# Fitting an antibody to a TfoX N-terminal domain-containing protein

How can one binding surface suit both oily and charged neighbours? This site on a TfoX N-terminal domain-containing protein from Bacteroidota mixes methionines and aromatic rings with lysines and polar loops. A binder has to cover nonpolar surface while finding partners for any polar groups it takes out of water.

Target sequence: MKISLLKAFFAKFNSKNYFMAYSTDLADRIRERLSEVAGIEVSEKKMFSGLSFLVNGKMCINVSHDNLMCRYDPDLEEEVSEKNGFLPMMMKGKQLKGYCYVEPAGFQKPDDFEYWIKICLEYNSIAKASKKK

Starting antibody Fv: VH: EVQLVQSGAEVKKPGESLKISCKGSGYNDNDLYLGWVRQMPGKGLEWMGMIHIYYGTTRYSPSFQGQVTISADKSITTAYLQWSSLKASDTAMYYCARMSDFPFDDDPEPWGQGTLVTVSS VL: DIVMTQTPLSSPVTLGQPASISCRSSQSADDIFFFNSVSWLQQRPGQPPRLLIYKADDRASGVPDRFSGSGAGTDFTLKISRVEAEDVGVYYCMQGYDFTITFGGGTKVEIK

Predicted complex (target, then binder):
Amino acid sequence: MKISLLKAFFAKFNSKNYFMAYSTDLADRIRERLSEVAGIEVSEKKMFSGLSFLVNGKMCINVSHDNLMCRYDPDLEEEVSEKNGFLPMMMKGKQLKGYCYVEPAGFQKPDDFEYWIKICLEYNSIAKASKKK
Amino acid sequence: EVQLVQSGAEVKKPGESLKISCKGSGYNDNDLYLGWVRQMPGKGLEWMGMIHIYYGTTRYSPSFQGQVTISADKSITTAYLQWSSLKASDTAMYYCARMSDFPFDDDPEPWGQGTLVTVSS
Amino acid sequence: DIVMTQTPLSSPVTLGQPASISCRSSQSADDIFFFNSVSWLQQRPGQPPRLLIYKADDRASGVPDRFSGSGAGTDFTLKISRVEAEDVGVYYCMQGYDFTITFGGGTKVEIK
Repeated sequence: MKISLLKAFFAKFNSKNYFMAYSTDLADRIRERLSEVAGIEVSEKKMFSGLSFLVNGKMCINVSHDNLMCRYDPDLEEEVSEKNGFLPMMMKGKQLKGYCYVEPAGFQKPDDFEYWIKICLEYNSIAKASKKK
Repeated sequence: EVQLVQSGAEVKKPGESLKISCKGSGYNDNDLYLGWVRQMPGKGLEWMGMIHIYYGTTRYSPSFQGQVTISADKSITTAYLQWSSLKASDTAMYYCARMSDFPFDDDPEPWGQGTLVTVSS
Repeated sequence: DIVMTQTPLSSPVTLGQPASISCRSSQSADDIFFFNSVSWLQQRPGQPPRLLIYKADDRASGVPDRFSGSGAGTDFTLKISRVEAEDVGVYYCMQGYDFTITFGGGTKVEIK
């Protein structure tokens, strides 16, 4: 076997496994949980540093690096902002209410993970598709 | 509102090191990617790579992997592009640009004003 | 890697006449990949690039409606319905795929 073919194989393998800039374990966990929901269509879209889960064509919940990225009812902001691992989403110097990141401490426990999944799914049914920022 | 301000033009000799900067100002975002783009004299645009300012996660174009170092100082919202040993072929205009990621993919905007790097003996 | 092939390389145009720039991607934008939207950039002489069109056909803020984008799959087009003097410059298509960004080779629009 030629050395150049081995180098190409290892480069492709390493690129796939070590150039992923997000937690694939978290992505698998979300994928498994969404597969248990009856009556929804799930699709996935890769991001530069994450993976987006679209439910019925609308962004529902994402992985960003090691964090969840959540879309929820903005009316829940006060409750959500008090959760362990909550980080407000800041865009161009302003907080984008109804969106947040959640650090791993906020979803390690199954009940905590379920909380985020549920509020994202609940909002998804009334959310509008994302447009220009 | 958001602006990208790059460091000034550089005139260098082959073999010298260089670090140029791109500073974001006008907002306090917690999710900010800055990308670097090379434009050689009379040529088109080449994506070099990008960095997440706060996580430090880098992505390099395969053509530039190992040729340059992209880094950031999150305390001043600044990305850097650096060479350990410049070559005459590094003579180019270097732009930074804000990159977005889904679902906010209105990239690349804004762009910095550019940093002209001239490398000659 | 994606290859973005842009034609023509140069487009001399009489003022007030239309211009059309083509971009062909080596990978389909309809494939299941992240960031498969095509963007168009304008670079006026001596200036940094500026975003004109994103998501194939959405105009960026402040871009006149004489600029329009279209296309799907592998074939994308930028049109200028009536070229004005300020439209002189180089136009680039751009696409992200598999954690990389690729630019087309550029099309120079000039007034003849």

All structures and effects on binding described here come from computation, not experiment. HC and LC mark the antibody's heavy and light chains, and residues without either prefix belong to the target. Numbering is sequential along each chain. Each mutant is compared with the parent sequence, the best design up to that point.

## 1. HC T57D and LC A56V

HC T57, in CDR-H2, only grazes target A21 and H65, while LC A56, in CDR-L2, makes no lasting contact. What happens when they become aspartate and valine?

Result: The mutant is expected to be a stronger binder and becomes the parent sequence. The pose shifts, and HC D57 hydrogen-bonds to S49 and H65 while resting against the histidine. LC V56 stays out of contact. The carboxylate's new bonds are the likelier explanation, although neither substitution is tested alone.

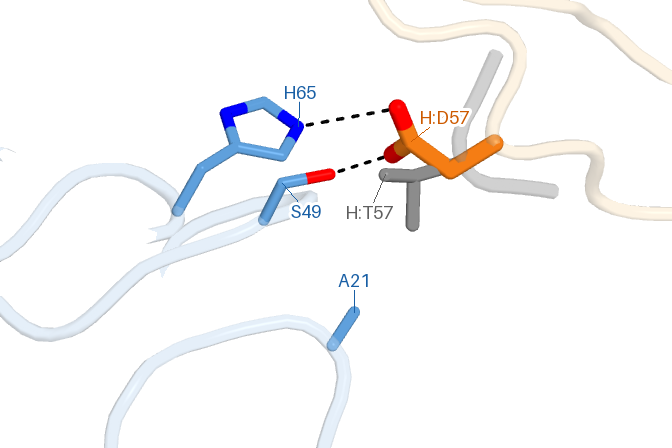
HC T57D beside target A21, S49 and H65, with the old side chain gray, the new one orange and target residues blue. Dashes in these pictures mark polar contacts in a single prediction; only those that persist from model to model count as bonds in the text.

## 2. HC F104D

HC F104, in CDR-H3, lies against a largely hydrophobic patch of target M89, M91, L96 and Y99. How does a small, charged aspartate fare here?

Result: The predicted effect is strongly positive, and the substitution is carried forward. HC D104 only brushes Y99, but the pose shifts and HC F102 leaves K45 to pick up M59 and M89. Removing one ring may let its neighbour settle into the patch, outweighing the contacts HC N30 loses with M90.

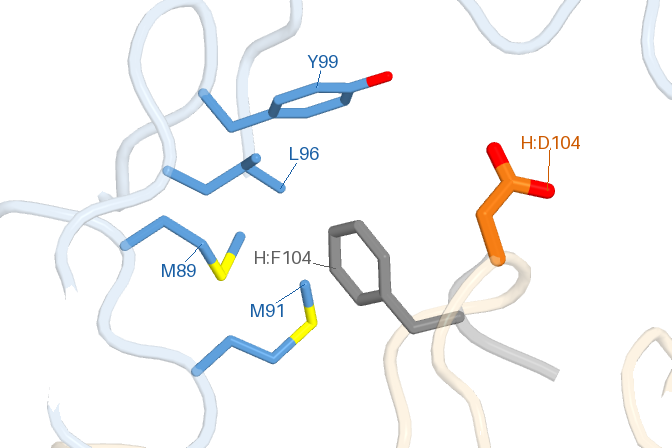
HC F104D with target M89, M91, L96 and Y99.

## 3. HC D57T and LC F33D

HC D57 touches target A21 and bonds to S49 and H65, while LC F33, in CDR-L1, leans on K46. What if the first returns to threonine and the second becomes aspartate?

Result: The score is about level, so the parent sequence stays. HC T57 loses the hydrogen bonds, while LC D33 keeps contact with K46 and adds a backbone-to-backbone bond to it. Losses on one chain may offset gains on the other.

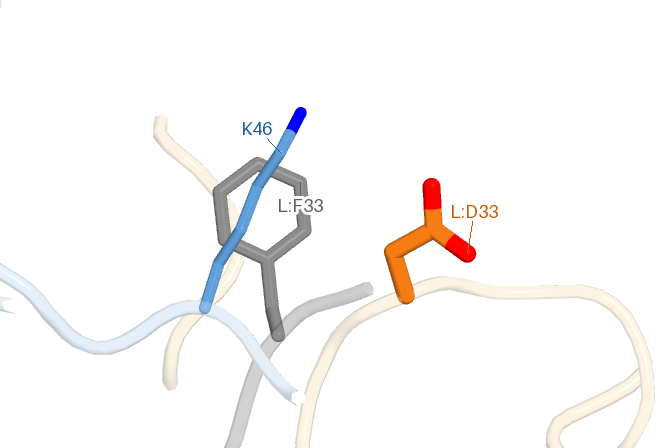
LC F33D beside target K46, with the old binder laid onto the new pose.

## 4. LC F33Y and LC F34G

Next to the LC F33 contact with target K46, LC F34 covers K45, S52 and L54 and pairs its backbone with that of K46. What do tyrosine and glycine, respectively, do here?

Result: This mutant is far inferior by the score and is set aside. In a shifted pose, both new residues merely skim the target. Glycine removes a ring and loosens the backbone, which probably costs more than the added hydroxyl, though their effects are not separated.

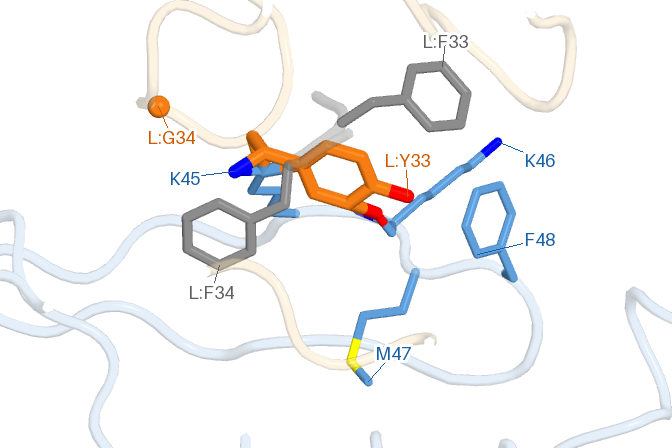
LC F33Y and F34G near target K45, K46, M47 and F48, with the old binder laid onto the new pose.

## 5. HC N28T and LC F34D

HC N28, in CDR-H1, lightly touches target M90 and G93, and LC F34 covers K45, S52 and L54. How does threonine at the first combine with an acid beside the lysine?

Result: A much weaker binder is expected, and neither substitution is kept. LC D34 makes a backbone hydrogen bond with K45, but the ring's packing is gone. The pose moves, and HC D29 loses its bonds to K92 and G93. Together with the glycine mutant, this suggests that LC position 34 needs nonpolar bulk.

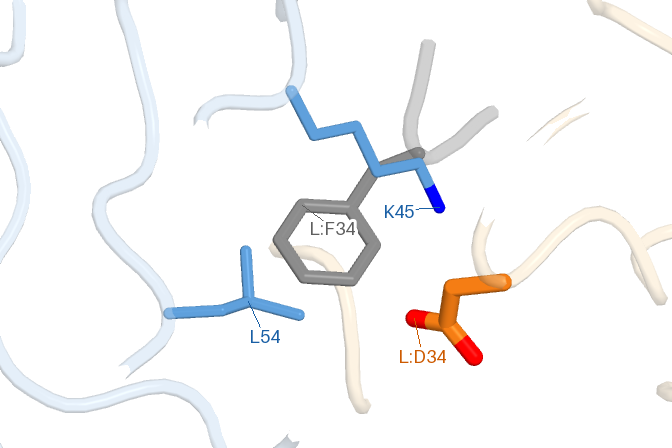
LC F34D near target K45 and L54, with the old binder laid onto the new pose.

## 6. LC N36Y and LC F99V

LC N36, in CDR-L1, just reaches target K133, and LC F99, in CDR-L3, rests on F48. What follows from enlarging the first and shrinking the second?

Result: The predicted effect is about neutral, leaving the parent sequence in place. Neither new residue holds a steady contact, although LC F34 gains packing against K46. Other antibody residues also surround F48, which may make this ring dispensable.

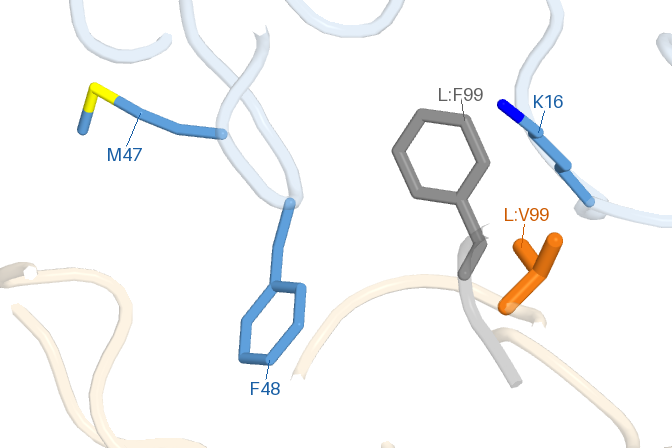
LC F99V with target K16, M47 and F48.

## 7. HC Y55P and HC R59V

In CDR-H2, HC Y55 lies against target H65 and hydrogen-bonds to N67, while HC R59 touches F48 and bonds to its backbone. How do proline and valine compare?

Result: The predicted effect is strongly negative, and the mutant is dropped. Both positions lose contact, the pose shifts, and HC D57 parts from A21, S49 and H65. Neither new side chain can hydrogen-bond, and proline may also reshape the loop, so either substitution could undo this polar network.

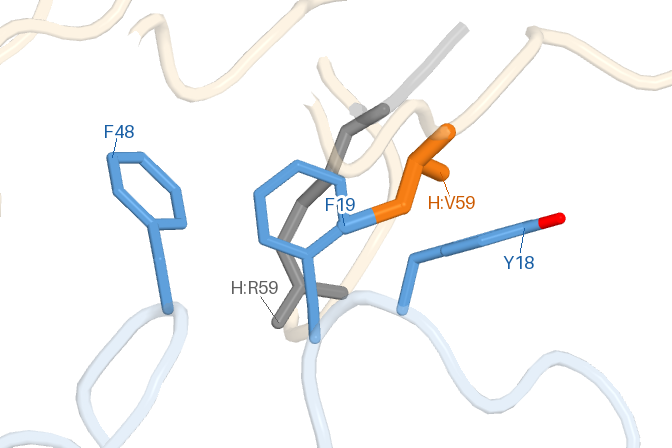
HC R59V with target Y18, F19 and F48.

## 8. HC D101Y

HC D101, in CDR-H3, nestles against target M47 and F48 and hydrogen-bonds to the backbone of F48 and S49. What does an aromatic ring do among these neighbours?

Result: The mutant is expected to be a far weaker binder and is not retained. HC Y101 finds no stable contact, and CDR-H2 loses contacts as the pose changes. A compact carboxylate suits backbone NH groups, and tyrosine is probably too large to take its place. A new salt bridge from HC D105 to K92 does not make up the difference.

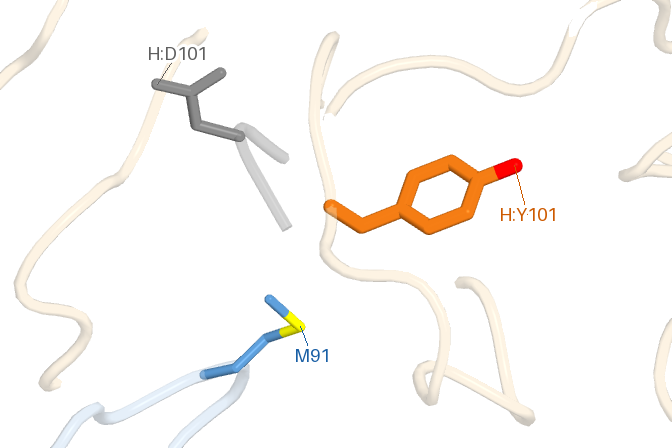
HC D101Y and target M91, with the old binder laid onto the new pose.

## 9. HC D29H and HC D31W

In CDR-H1, HC D29 touches target M90 and bonds to the backbone of K92 and G93. HC D31 both touches and hydrogen-bonds to target Y101. What if they become histidine and tryptophan?

Result: By the score, the mutant is far inferior, and the parent sequence stands. No reliable pose emerges, so new contacts cannot be assigned. Losing the aspartates' hydrogen bonds is a plausible but unconfirmed cause.

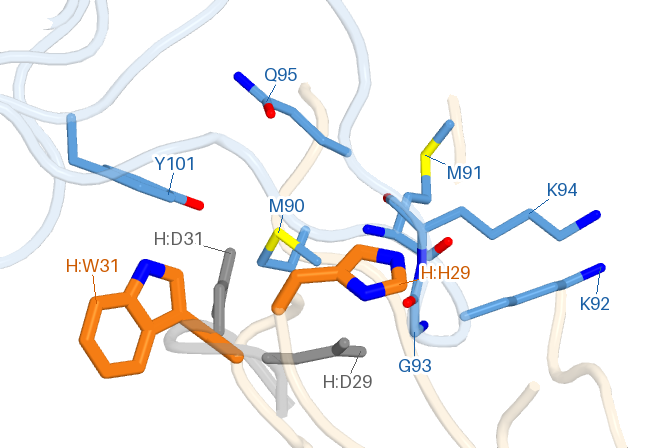
HC D29H and D31W laid onto the earlier design's pose, near target M90, K92, G93 and Y101.

## 10. HC D29Y

What happens when HC D29 alone, with its M90 contact and its bonds to the K92 and G93 backbone, becomes tyrosine?

Result: A weaker binder is expected, so aspartate stays. The pose shifts, and HC Y29 bonds to N67 and E103 while lying against L87 and E103. Other bonds form too, but HC Y33 loses its bond to S49 and HC Y55 its bond to N67. The ring seems to gain its contacts at the expense of a better overall fit.

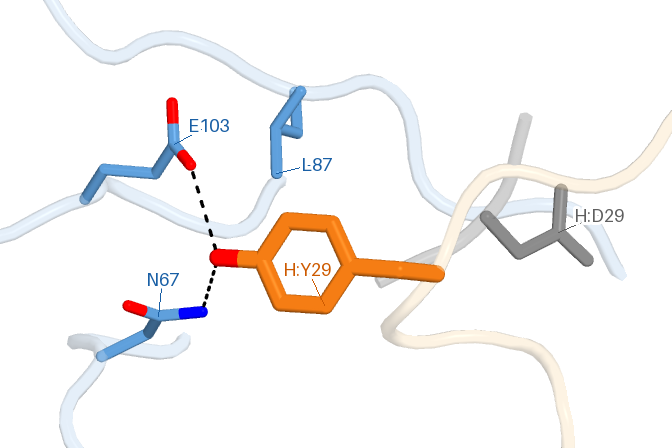
HC D29Y near target N67, L87 and E103, with the old binder laid onto the new pose.

## 11. LC F99L

LC F99 meets target F48. How does leucine, hydrophobic but not aromatic, compare?

Result: Predicted binding is essentially unchanged, and the parent sequence is kept. LC L99 touches both M47 and F48. As with valine, an aromatic ring appears unnecessary here.

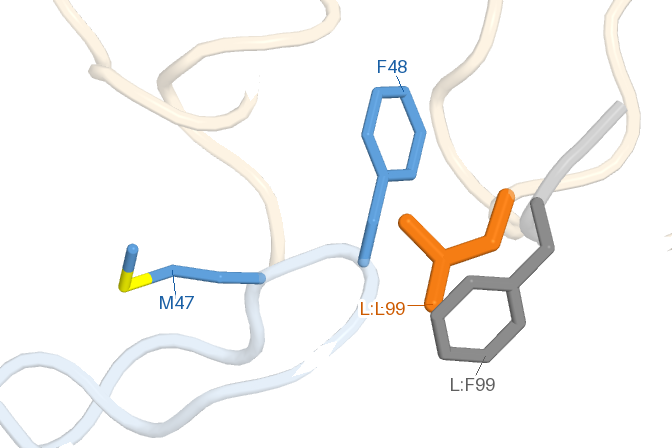
LC F99L beside target M47 and F48.

## 12. LC F33W

LC F33 lies along target K46. What does the broader ring of tryptophan change?

Result: The mutant roughly ties by the score and is not adopted. LC W33 keeps K46 and reaches M47, yet the added contact brings no clear predicted benefit. This position seems to accept varied side chains.

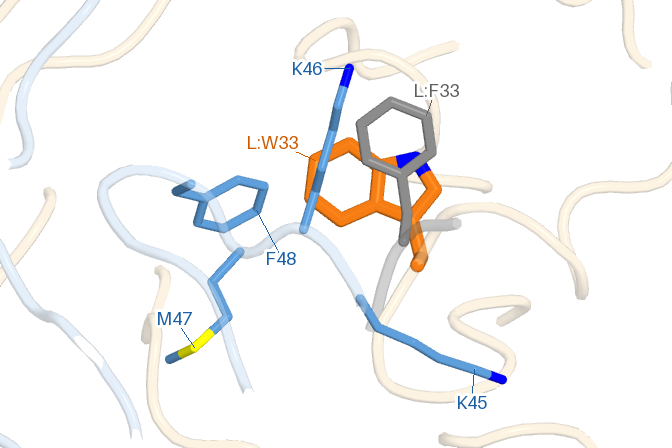
LC F33W with target K45, K46, M47 and F48.

## 13. HC E109D

HC E109, in CDR-H3, makes only glancing contact with target K92. What comes of shortening this acid by one carbon?

Result: The predicted effect is negligible, so glutamate remains. HC D109 sits against K92 and forms a salt bridge with it. HC D106 already pairs with that lysine in the parent sequence, which may leave little for another acid to add.

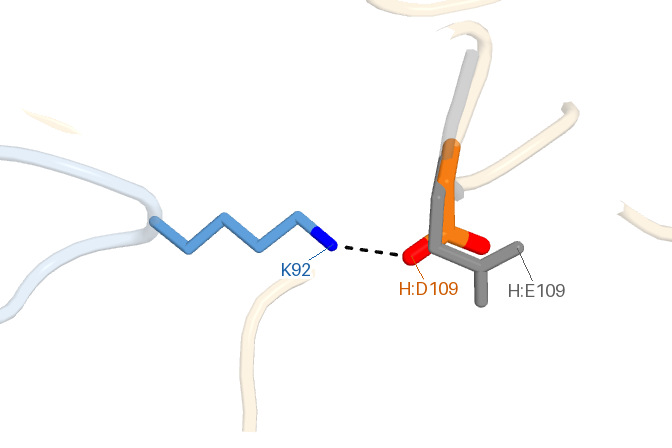
HC E109D beside target K92.

## 14. HC D29F and LC S37G

HC D29 touches target M90 and holds the K92 and G93 backbone, whereas LC S37, in CDR-L1, has no regular target partner. How do phenylalanine and glycine fare in their places?

Result: The mutant is inferior by the score and is discarded. HC F29 rests on L87 without the backbone bonds, and LC G37 remains out of contact. The glycine may contribute, but the other substitutions at HC position 29 point to the lost carboxylate.

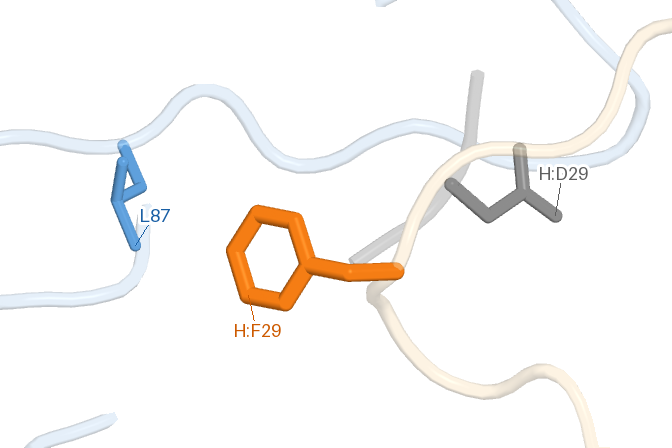
HC D29F near target L87, with the old binder laid onto the new pose.

## The top-ranked design and what the target wants

Mutant 2, carrying HC T57D, HC F104D and LC A56V, is the overall best. It is expected to be a much stronger binder than the start, with moderate confidence in its modelled interface.

Final sequence: VH: EVQLVQSGAEVKKPGESLKISCKGSGYNDNDLYLGWVRQMPGKGLEWMGMIHIYYGDTRYSPSFQGQVTISADKSITTAYLQWSSLKASDTAMYYCARMSDFPDDDDPEPWGQGTLVTVSS VL: DIVMTQTPLSSPVTLGQPASISCRSSQSADDIFFFNSVSWLQQRPGQPPRLLIYKVDDRASGVPDRFSGSGAGTDFTLKISRVEAEDVGVYYCMQGYDFTITFGGGTKVEIK

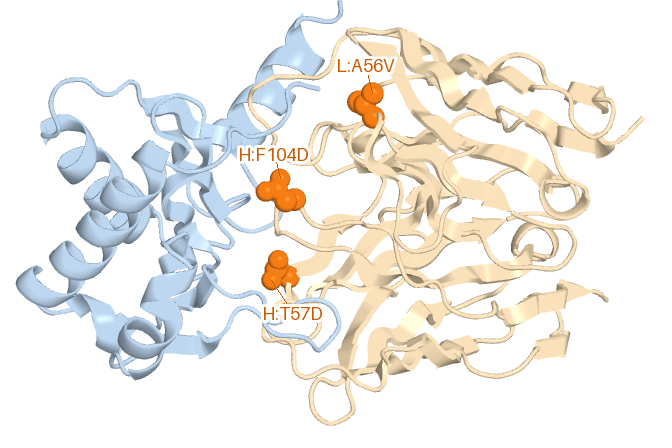
The final complex, with the target pale blue, the binder pale orange and side chains that differ from the start as orange spheres.

The predictions favor short acids facing the target's loop backbone: HC D101 at F48 and S49, and HC D29 at K92 and G93. They also favor hydrogen-bonding side chains at HC Y55, D57 and R59 around F48, S49, H65 and N67, and perhaps HC D31 at target Y101, although that evidence comes from paired substitutions.

Hydrophobic bulk is favored in particular places. LC F34 covers K45, S52 and L54, and HC F102, never itself varied, fills the patch of M59, M69, M89, M91, L96 and Y99. Nearby, HC position 104 scores far better as aspartate than as another phenylalanine. LC positions 33 and 99 look more permissive, and HC position 109 takes either acid.

The predictions argue against putting rings in place of the backbone-binding aspartates, stripping the ring from LC F34, or making the CDR-H2 contacts nonpolar. They favor judging each new contact by what happens to the rest of the interface.